# Reshaping a nanobody against a RimI-like acetylase

Charged, polar and oily side chains lie close together at this site on the ribosomal protein S18 acetylase RimI-like enzyme from Micrococcales. A binder must bury nonpolar surface there without stranding charges or crowding its neighbors. All structures and binding effects here are predictions, and no binder was made or tested.

Target sequence: MTTILRDPVPADADALAQLHVASWRETYSHLVPDGFFTADYLAGRQKMWNHILSHPRAERCIQVADLAGTIVGFASVGRESAVKETTVAAQAQVEAIYVVAAHHGTGIGQALLDATLGDSPAALWVAKDNPRAVAFYRRNGFEFDGTEDIDPATPQLIDARMVR

Starting nanobody: QVQLQESGGGLVQPGGSLRLSCAASGSTLSNNLVGWYRQVPGKERELVATIDEEDFTYFADSARGRFTISRGNAKNTVYLQMNNLKPEDTAVYYCWSLRVRSGGPPTWGQGTQVTVSS

Predicted structure:
Amino acid sequence: MTTILRDPVPADADALAQLHVASWRETYSHLVPDGFFTADYLAGRQKMWNHILSHPRAERCIQVADLAGTIVGFASVGRESAVKETTVAAQAQVEAIYVVAAHHGTGIGQALLDATLGDSPAALWVAKDNPRAVAFYRRNGFEFDGTEDIDPATPQLIDARMVR
Amino acid sequence: QVQLQESGGGLVQPGGSLRLSCAASGSTLSNNLVGWYRQVPGKERELVATIDEEDFTYFADSARGRFTISRGNAKNTVYLQMNNLKPEDTAVYYCWSLRVRSGGPPTWGQGTQVTVSS
């Protein structure tokens, strides 16, 4: 069985939302309040993915990892156009990379990053308390730049920016 | 947690205009997908319009060509400009917001009534 990277289609929205929620549950259950993962939380991610997939843009590259009809991961990278320059440190933003836990360490995350970002300079936000993700980004040349952010909804989860 | 407050609803004659405002407190909306939904009694909330963190917009068919959605100069306000209002637009209008990159839950406002009647 071979994992295929492909562009998403609108019909993928529910699966991507479920993967997003499942990845957060697997990774961050100990850092979020009790009762965090509700039906409304899932519905919110469904609304987000329906919006994104209804408005494909050249500046946003999304790839889906598909294993025999099951989505097991995705990555999303946004790029600034040449006319709209807002930062000197990075031309691209890694918006998300998620791989289901059963497929960690199989090279899918690396394949998704390569297919969306390639060798480009970029910035991203990662939870400081996610050592697997931090190690992955460090292997790919990213380092923390000292900037942090905390969403009040998840006060124990500290996002930190990495750049390369 | 983001809290959302809608304003700008009221009674208006057919063909009139209203501008609804959605103001966030506790955080900004700059990294958020923001939407306007409306609800007629006995029906489910229906999408009217959305604006994402890159200012791309989407409109339901019932709103296209008559409504616009925009962000205010401050990063914590979103507007729905409603023109050429019809009696069918009578509903409670809700602002909805979701932070795109974080895992936080969505937030709904409390709603503002729009009534289109002669």

Numbering runs sequentially along each chain, without an antibody numbering scheme. Swaps are always in the binder, mostly in its recognition loops, CDR1 to CDR3. Each variant is built on and compared with the current lead, initially the starting nanobody.

## Leucine in place of Glu53, arginine in place of Thr57

Q: In CDR2, Glu53 forms a salt bridge with target Arg60, close to the like-charged target Glu95. Thr57 makes a backbone hydrogen bond to target His55. How do leucine and arginine fare?

A: Predicted affinity is lower, and no reliable pose emerges. Losing the salt bridge may contribute, though either swap could be responsible.

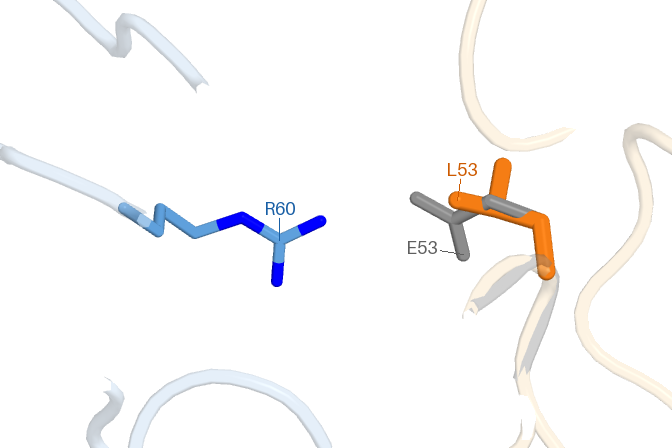
Leucine in place of Glu53, overlaid on the earlier pose near target Arg60, with the old side chain gray, the new one orange and target residues blue. In every panel, a dashed line is a polar contact in that particular model; the description keeps to bonds found in a majority of the models.

## Methionine in place of Tyr58, tyrosine in place of Trp96

Q: Tyr58 in CDR2 rests on target His55, and Trp96 in CDR3 on target Gly44 and Lys47. What happens with methionine and tyrosine?

A: The pair is expected to hurt greatly, and the binder cannot be placed with confidence. Both swaps reduce aromatic surface, which may weaken packing.

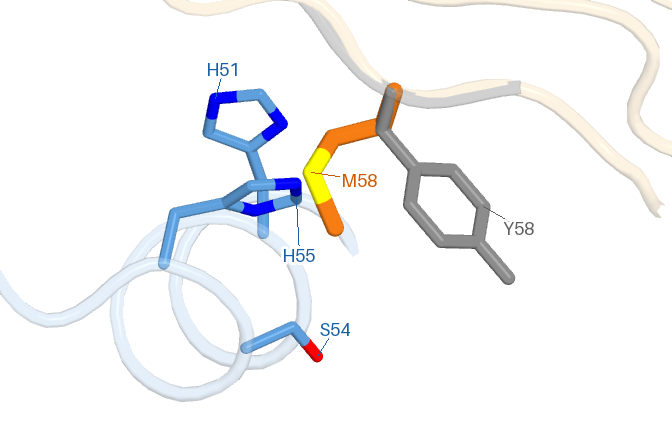
Methionine in place of Tyr58, overlaid on the earlier pose beside target His51, Ser54 and His55.

## Tryptophan in place of Gly103

Q: Gly103 in CDR3 hydrogen-bonds to target Tyr41 through its backbone. What does a tryptophan side chain do here?

A: This variant is far inferior by the score and has no dependable pose. The rigid double ring may be too large for the space.

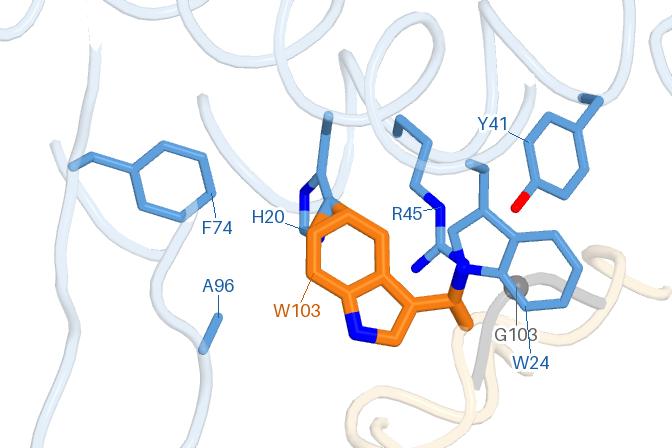
Tryptophan in place of Gly103, with target His20, Trp24, Tyr41 and Arg45.

## Tryptophan in place of Leu33, proline in place of Phe56

Q: Leu33 in CDR1 touches target Met48 and His51, while Phe56 in CDR2 lies against target Arg57. How does this pair of swaps perform?

A: Predicted affinity is much lower, and the pose is uncertain. Tryptophan could crowd the target's helix, or proline could distort CDR2.

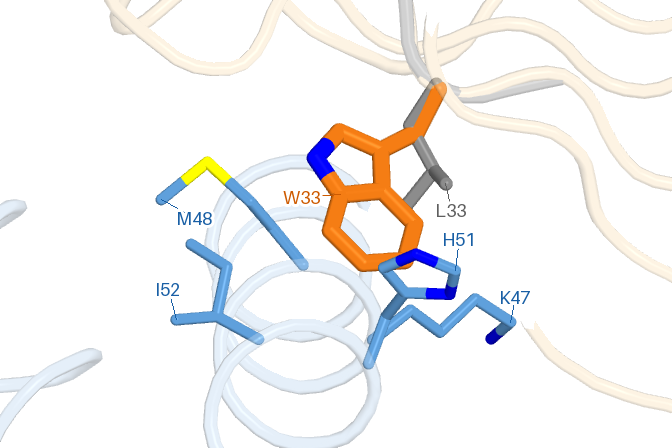
Tryptophan in place of Leu33, overlaid on the earlier pose near target Lys47, Met48, His51 and Ile52.

## Isoleucine in place of both Leu33 and Leu98

Q: Leu33 contacts target Met48 and His51, and Leu98 in CDR3 contacts target Gly44, Arg45 and Met48. Does the position of a side chain's branch matter?

A: Predicted affinity is about the same, so the current lead stays. The pose shifts, leaving Ile33 on target His51 and Ile98 on target Lys47 and Met48. Binder Arg99 loses its bonds to target Arg45 and Asp149, while binder Arg101 gains a backbone bond to that Arg45. Gains and losses plausibly cancel.

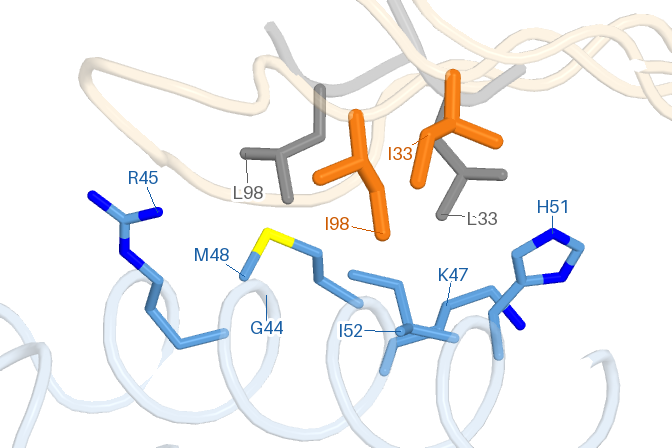
Isoleucine in place of Leu98 and Leu33, with target Gly44, Arg45, Lys47, Met48, His51 and Ile52.

## Leucine in place of Gly103

Q: Gly103 offers only its backbone bond to target Tyr41. What follows when it becomes leucine?

A: Predicted affinity is higher, and this variant becomes the current lead. Leu103 keeps the bond and nestles among target Trp24, Tyr28, Phe36, Phe37 and Leu157. Binder Arg101 also gains a salt bridge with target Glu95. Leucine apparently fills an aromatic pocket that glycine leaves empty and tryptophan overfills.

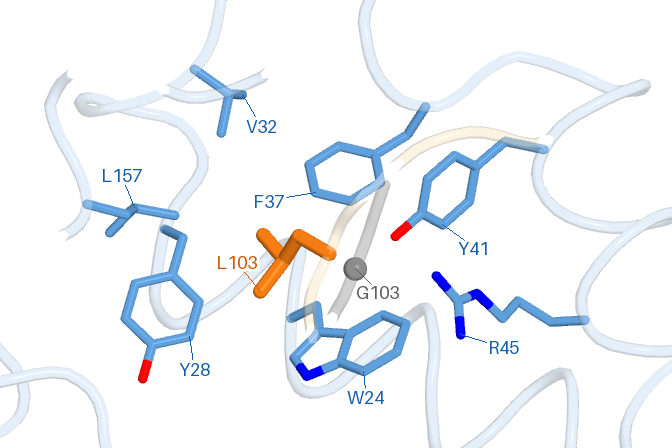
Leucine in place of Gly103, with target Trp24, Tyr28, Phe37, Tyr41 and Leu157.

## Aspartate in place of Leu98

Q: Leu98 covers target Gly44, Arg45 and Met48. What does a negative charge do beside that arginine?

A: The swap is expected to hurt badly, and no trustworthy pose remains. Burying a carboxylate against methionine probably costs more than the nearby positive charge repays.

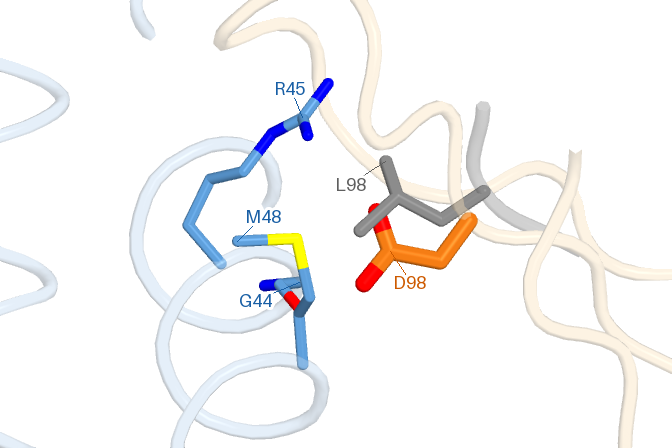
Aspartate in place of Leu98, overlaid on the earlier pose at target Gly44, Arg45 and Met48.

## Glutamine in place of Glu54, phenylalanine in place of Arg101

Q: Glu54 in CDR2 grazes target Arg57 and Ala82, and Arg101 in CDR3 pairs with target Glu95. What comes of neutralizing both?

A: The variant is superior by the score, and both swaps carry forward. Phe101 settles against target His20, Met48, Trp49, Ile52, Ser76, Glu95 and Ala96. Gln54 only brushes target Arg57, which gains a salt bridge with binder Glu53. Burying the ring in a largely nonpolar pocket is the likeliest benefit, although neither swap is tried alone.

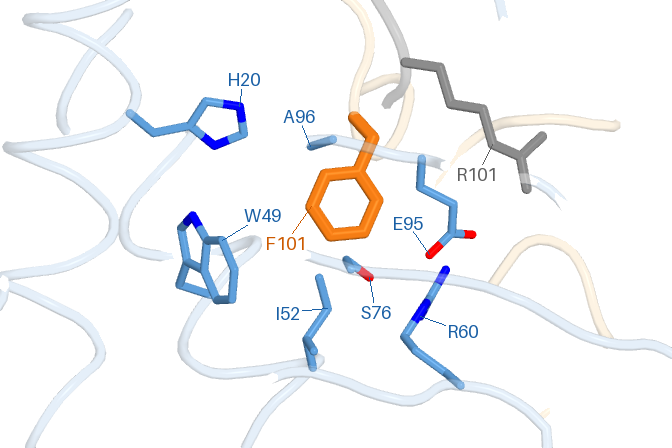
Phenylalanine in place of Arg101, with target His20, Trp49, Ile52, Glu95 and Ala96.

## Tryptophan in place of Val100

Q: Val100 in CDR3 touches target Met48. How does a larger side chain fare?

A: Predicted affinity is far lower. Trp100 reaches target His51 and Ile52 as well as Met48, but the pose shifts. Binder Tyr58, Trp96 and Pro106 lose their respective contacts with target His55, Gly44 and Asp40. The extra bulk seems to push the rest of the interface out of position.

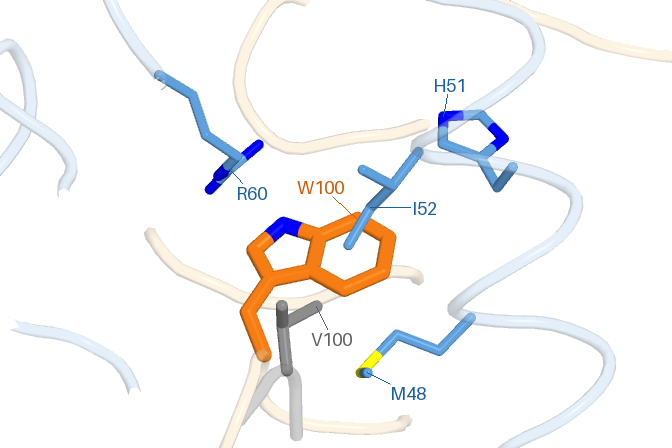
Tryptophan in place of Val100, with target Met48, His51, Ile52 and Arg60.

## Proline in place of Leu98, alanine in place of Phe101

Q: Leu98 lies on target Gly44, Arg45 and Met48, and Phe101 occupies the pocket by target Trp49. What do proline and alanine do?

A: By the score this variant is greatly inferior, with no convincing pose. Alanine would leave the pocket mostly empty, and proline may also bend CDR3.

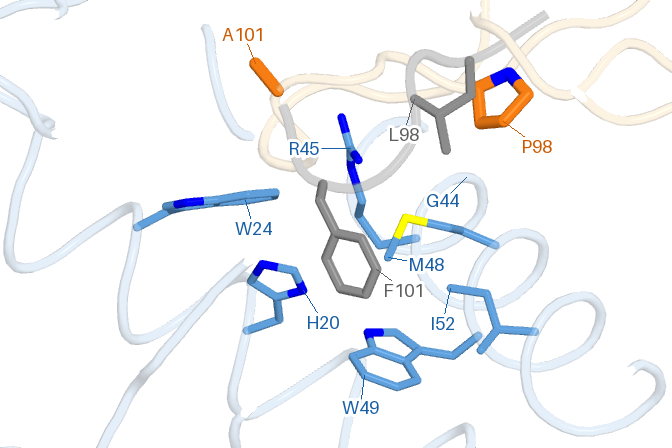
Alanine in place of Phe101 and proline in place of Leu98, overlaid on the earlier pose near target Arg45, Met48, Trp49 and Ile52.

## Tryptophan in place of Tyr58

Q: Tyr58 rests against target His55. How does another aromatic residue compare?

A: Predicted affinity is much lower, and the binder's placement is unreliable. No contacts are available to explain this, but aromatic character alone appears insufficient.

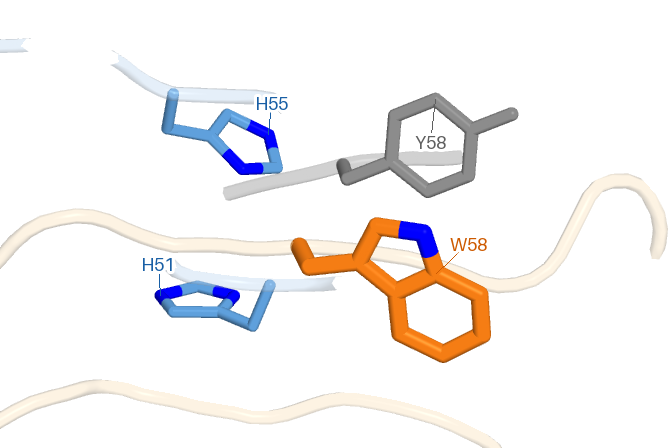
Tryptophan in place of Tyr58, with target His51 and His55.

## Tryptophan in place of Phe56

Q: Phe56 lies against target Arg57. What does enlarging its ring do?

A: The variant is roughly level by the score and is not kept. Trp56 touches the same arginine, suggesting that the extra ring surface is tolerated but adds little.

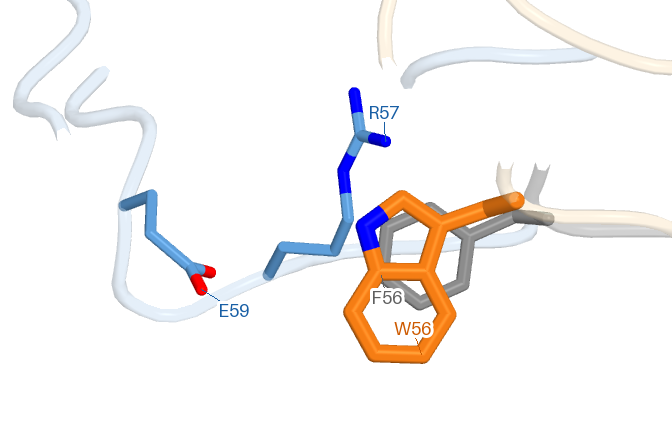
Tryptophan in place of Phe56, with target Arg57 and Glu59.

## Arginine in place of Asn31, glutamine in place of Phe56

Q: Asn31 in CDR1 has no lasting target contact, and Phe56 touches target Arg57. How do arginine and glutamine perform?

A: Together they are expected to help, and both join the current lead. Binder Arg31 and Arg99 each gain a salt bridge with target Asp149, while Gln56 still touches target Arg57. Better charge pairing is a plausible cause, though the two swaps' effects cannot be separated.

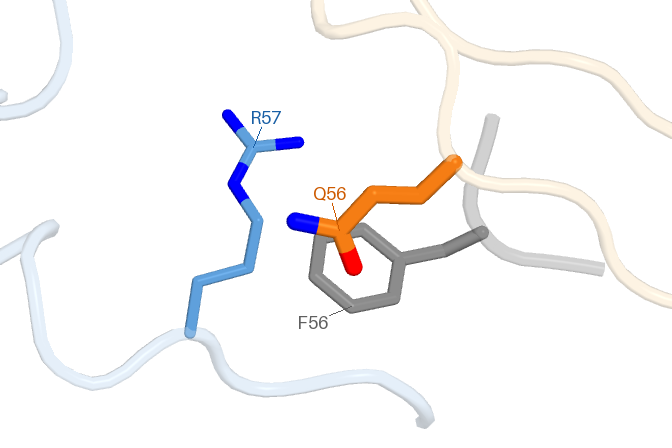
Glutamine in place of Phe56, with target Arg57.

## Glutamine in place of Tyr58, tryptophan in place of Leu98

Q: Tyr58 now contacts target His51 and His55, and Leu98 target Arg45 and Met48. What results from these two swaps?

A: Predicted affinity is far lower. Gln58 only skims target His51, and Trp98 finds no partners beyond leucine's. Binder Leu33 and Tyr37 lose their contacts with target His51 and Lys47, respectively. Lost packing on the histidines, crowding at position 98, or both may be responsible.

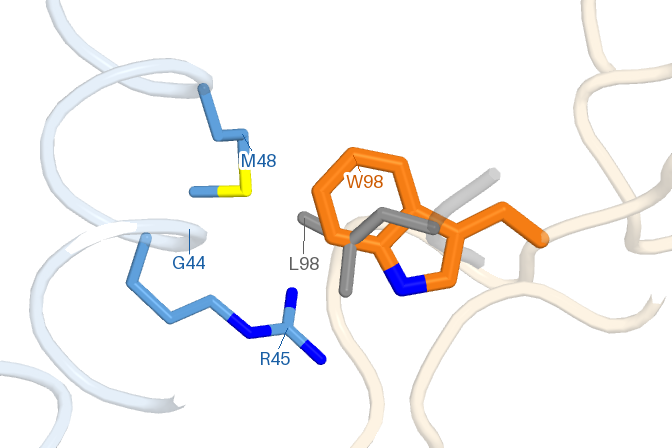
Tryptophan in place of Leu98, with target Gly44, Arg45 and Met48.

## Lysine in place of Arg31, threonine in place of Phe101

Q: Arg31 pairs with target Asp149, and Phe101 sits by target Met48, Trp49 and Ile52. How do lysine and threonine compare?

A: These swaps are expected to hurt severely, and the pose becomes uncertain. Lysine preserves the charge, so the small, polar threonine is the stronger suspect, though it is not tried alone.

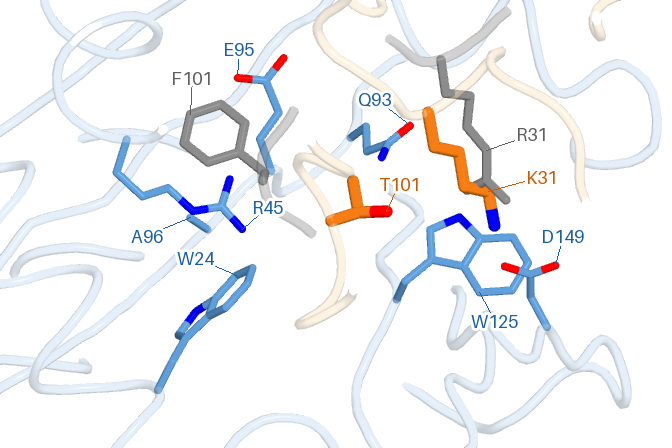
Threonine in place of Phe101 and lysine in place of Arg31, with target Trp24, Glu95, Ala96 and Asp149.

## Glutamine in place of Trp96, valine in place of Leu103

Q: Trp96 covers target Gly44 and Lys47, and Leu103 sits in the aromatic pocket around target Trp24. What do smaller side chains do?

A: The result is far inferior by the score. Gln96 makes no stable contact. Val103 keeps the backbone bond and touches target Trp24, Phe36 and Phe37, but no longer reaches Tyr28, Thr154 or Leu157. Reduced packing at either position could explain the drop.

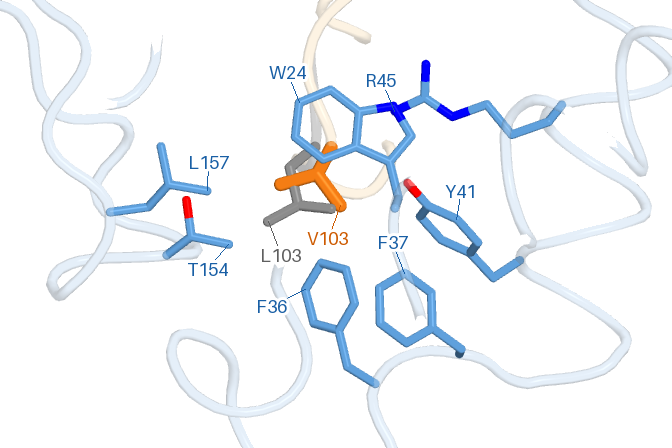
Valine in place of Leu103, with target Trp24, Phe36, Phe37, Thr154 and Leu157.

## Alanine in place of Glu53, tyrosine in place of Pro106

Q: Glu53 bridges target Arg57 and Arg60, and Pro106 in CDR3 touches target Tyr41 and Gly44. How does this combination fare?

A: Predicted affinity is much lower. Ala53 has no steady partner, and Tyr106 retains only target Gly44. The missing salt bridges may matter, as may the loss of proline's hold on the loop's shape.

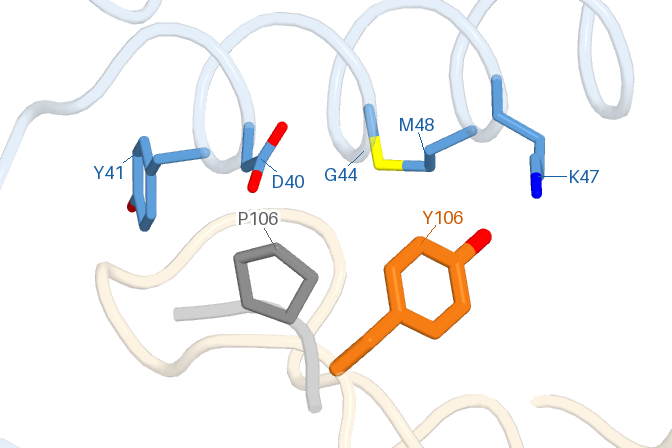
Tyrosine in place of Pro106, with target Asp40, Tyr41, Gly44 and Lys47.

## What this target wants from a binder

The best design carries five swaps: Arg31, Gln54, Gln56, Phe101 and Leu103. It is far superior to the start by the score, and its interface is modelled with confidence.

Final nanobody: QVQLQESGGGLVQPGGSLRLSCAASGSTLSRNLVGWYRQVPGKERELVATIDEQDQTYFADSARGRFTISRGNAKNTVYLQMNNLKPEDTAVYYCWSLRVFSLGPPTWGQGTQVTVSS

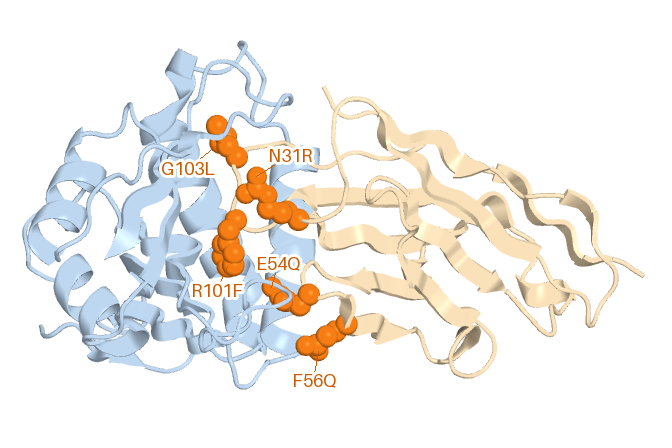
The final complex, with the target pale blue, the binder pale orange and side chains that differ from the start as orange spheres.

The predictions favor a CDR3 that fills two pockets with well-sized nonpolar side chains. Leucine at binder position 103, the only gain from a single swap, suits the pocket of target Trp24, Tyr28, Phe36 and Phe37. Phenylalanine at 101 suits the one by target Met48, Trp49 and Ile52. The loop's backbone also hydrogen-bonds to target Tyr41 and Arg45.

Along the target's helix, they favor keeping binder Leu33, Trp96, Leu98, Val100 and Pro106, with Tyr58 against target His51 and His55. Around these, they favor complementary charges: binder Glu53 facing target Arg57 and Arg60, and binder Arg31 and Arg99 facing target Asp149. Much of this evidence comes from paired swaps. Binder position 56 looks more permissive, accepting phenylalanine, tryptophan or glutamine.

The predictions argue against tryptophan at binder positions 58, 100 and 103, against aspartate at 98 and, less directly, against shrinking either pocket residue. Added bulk is expected to help only where it fits without displacing the rest of the interface.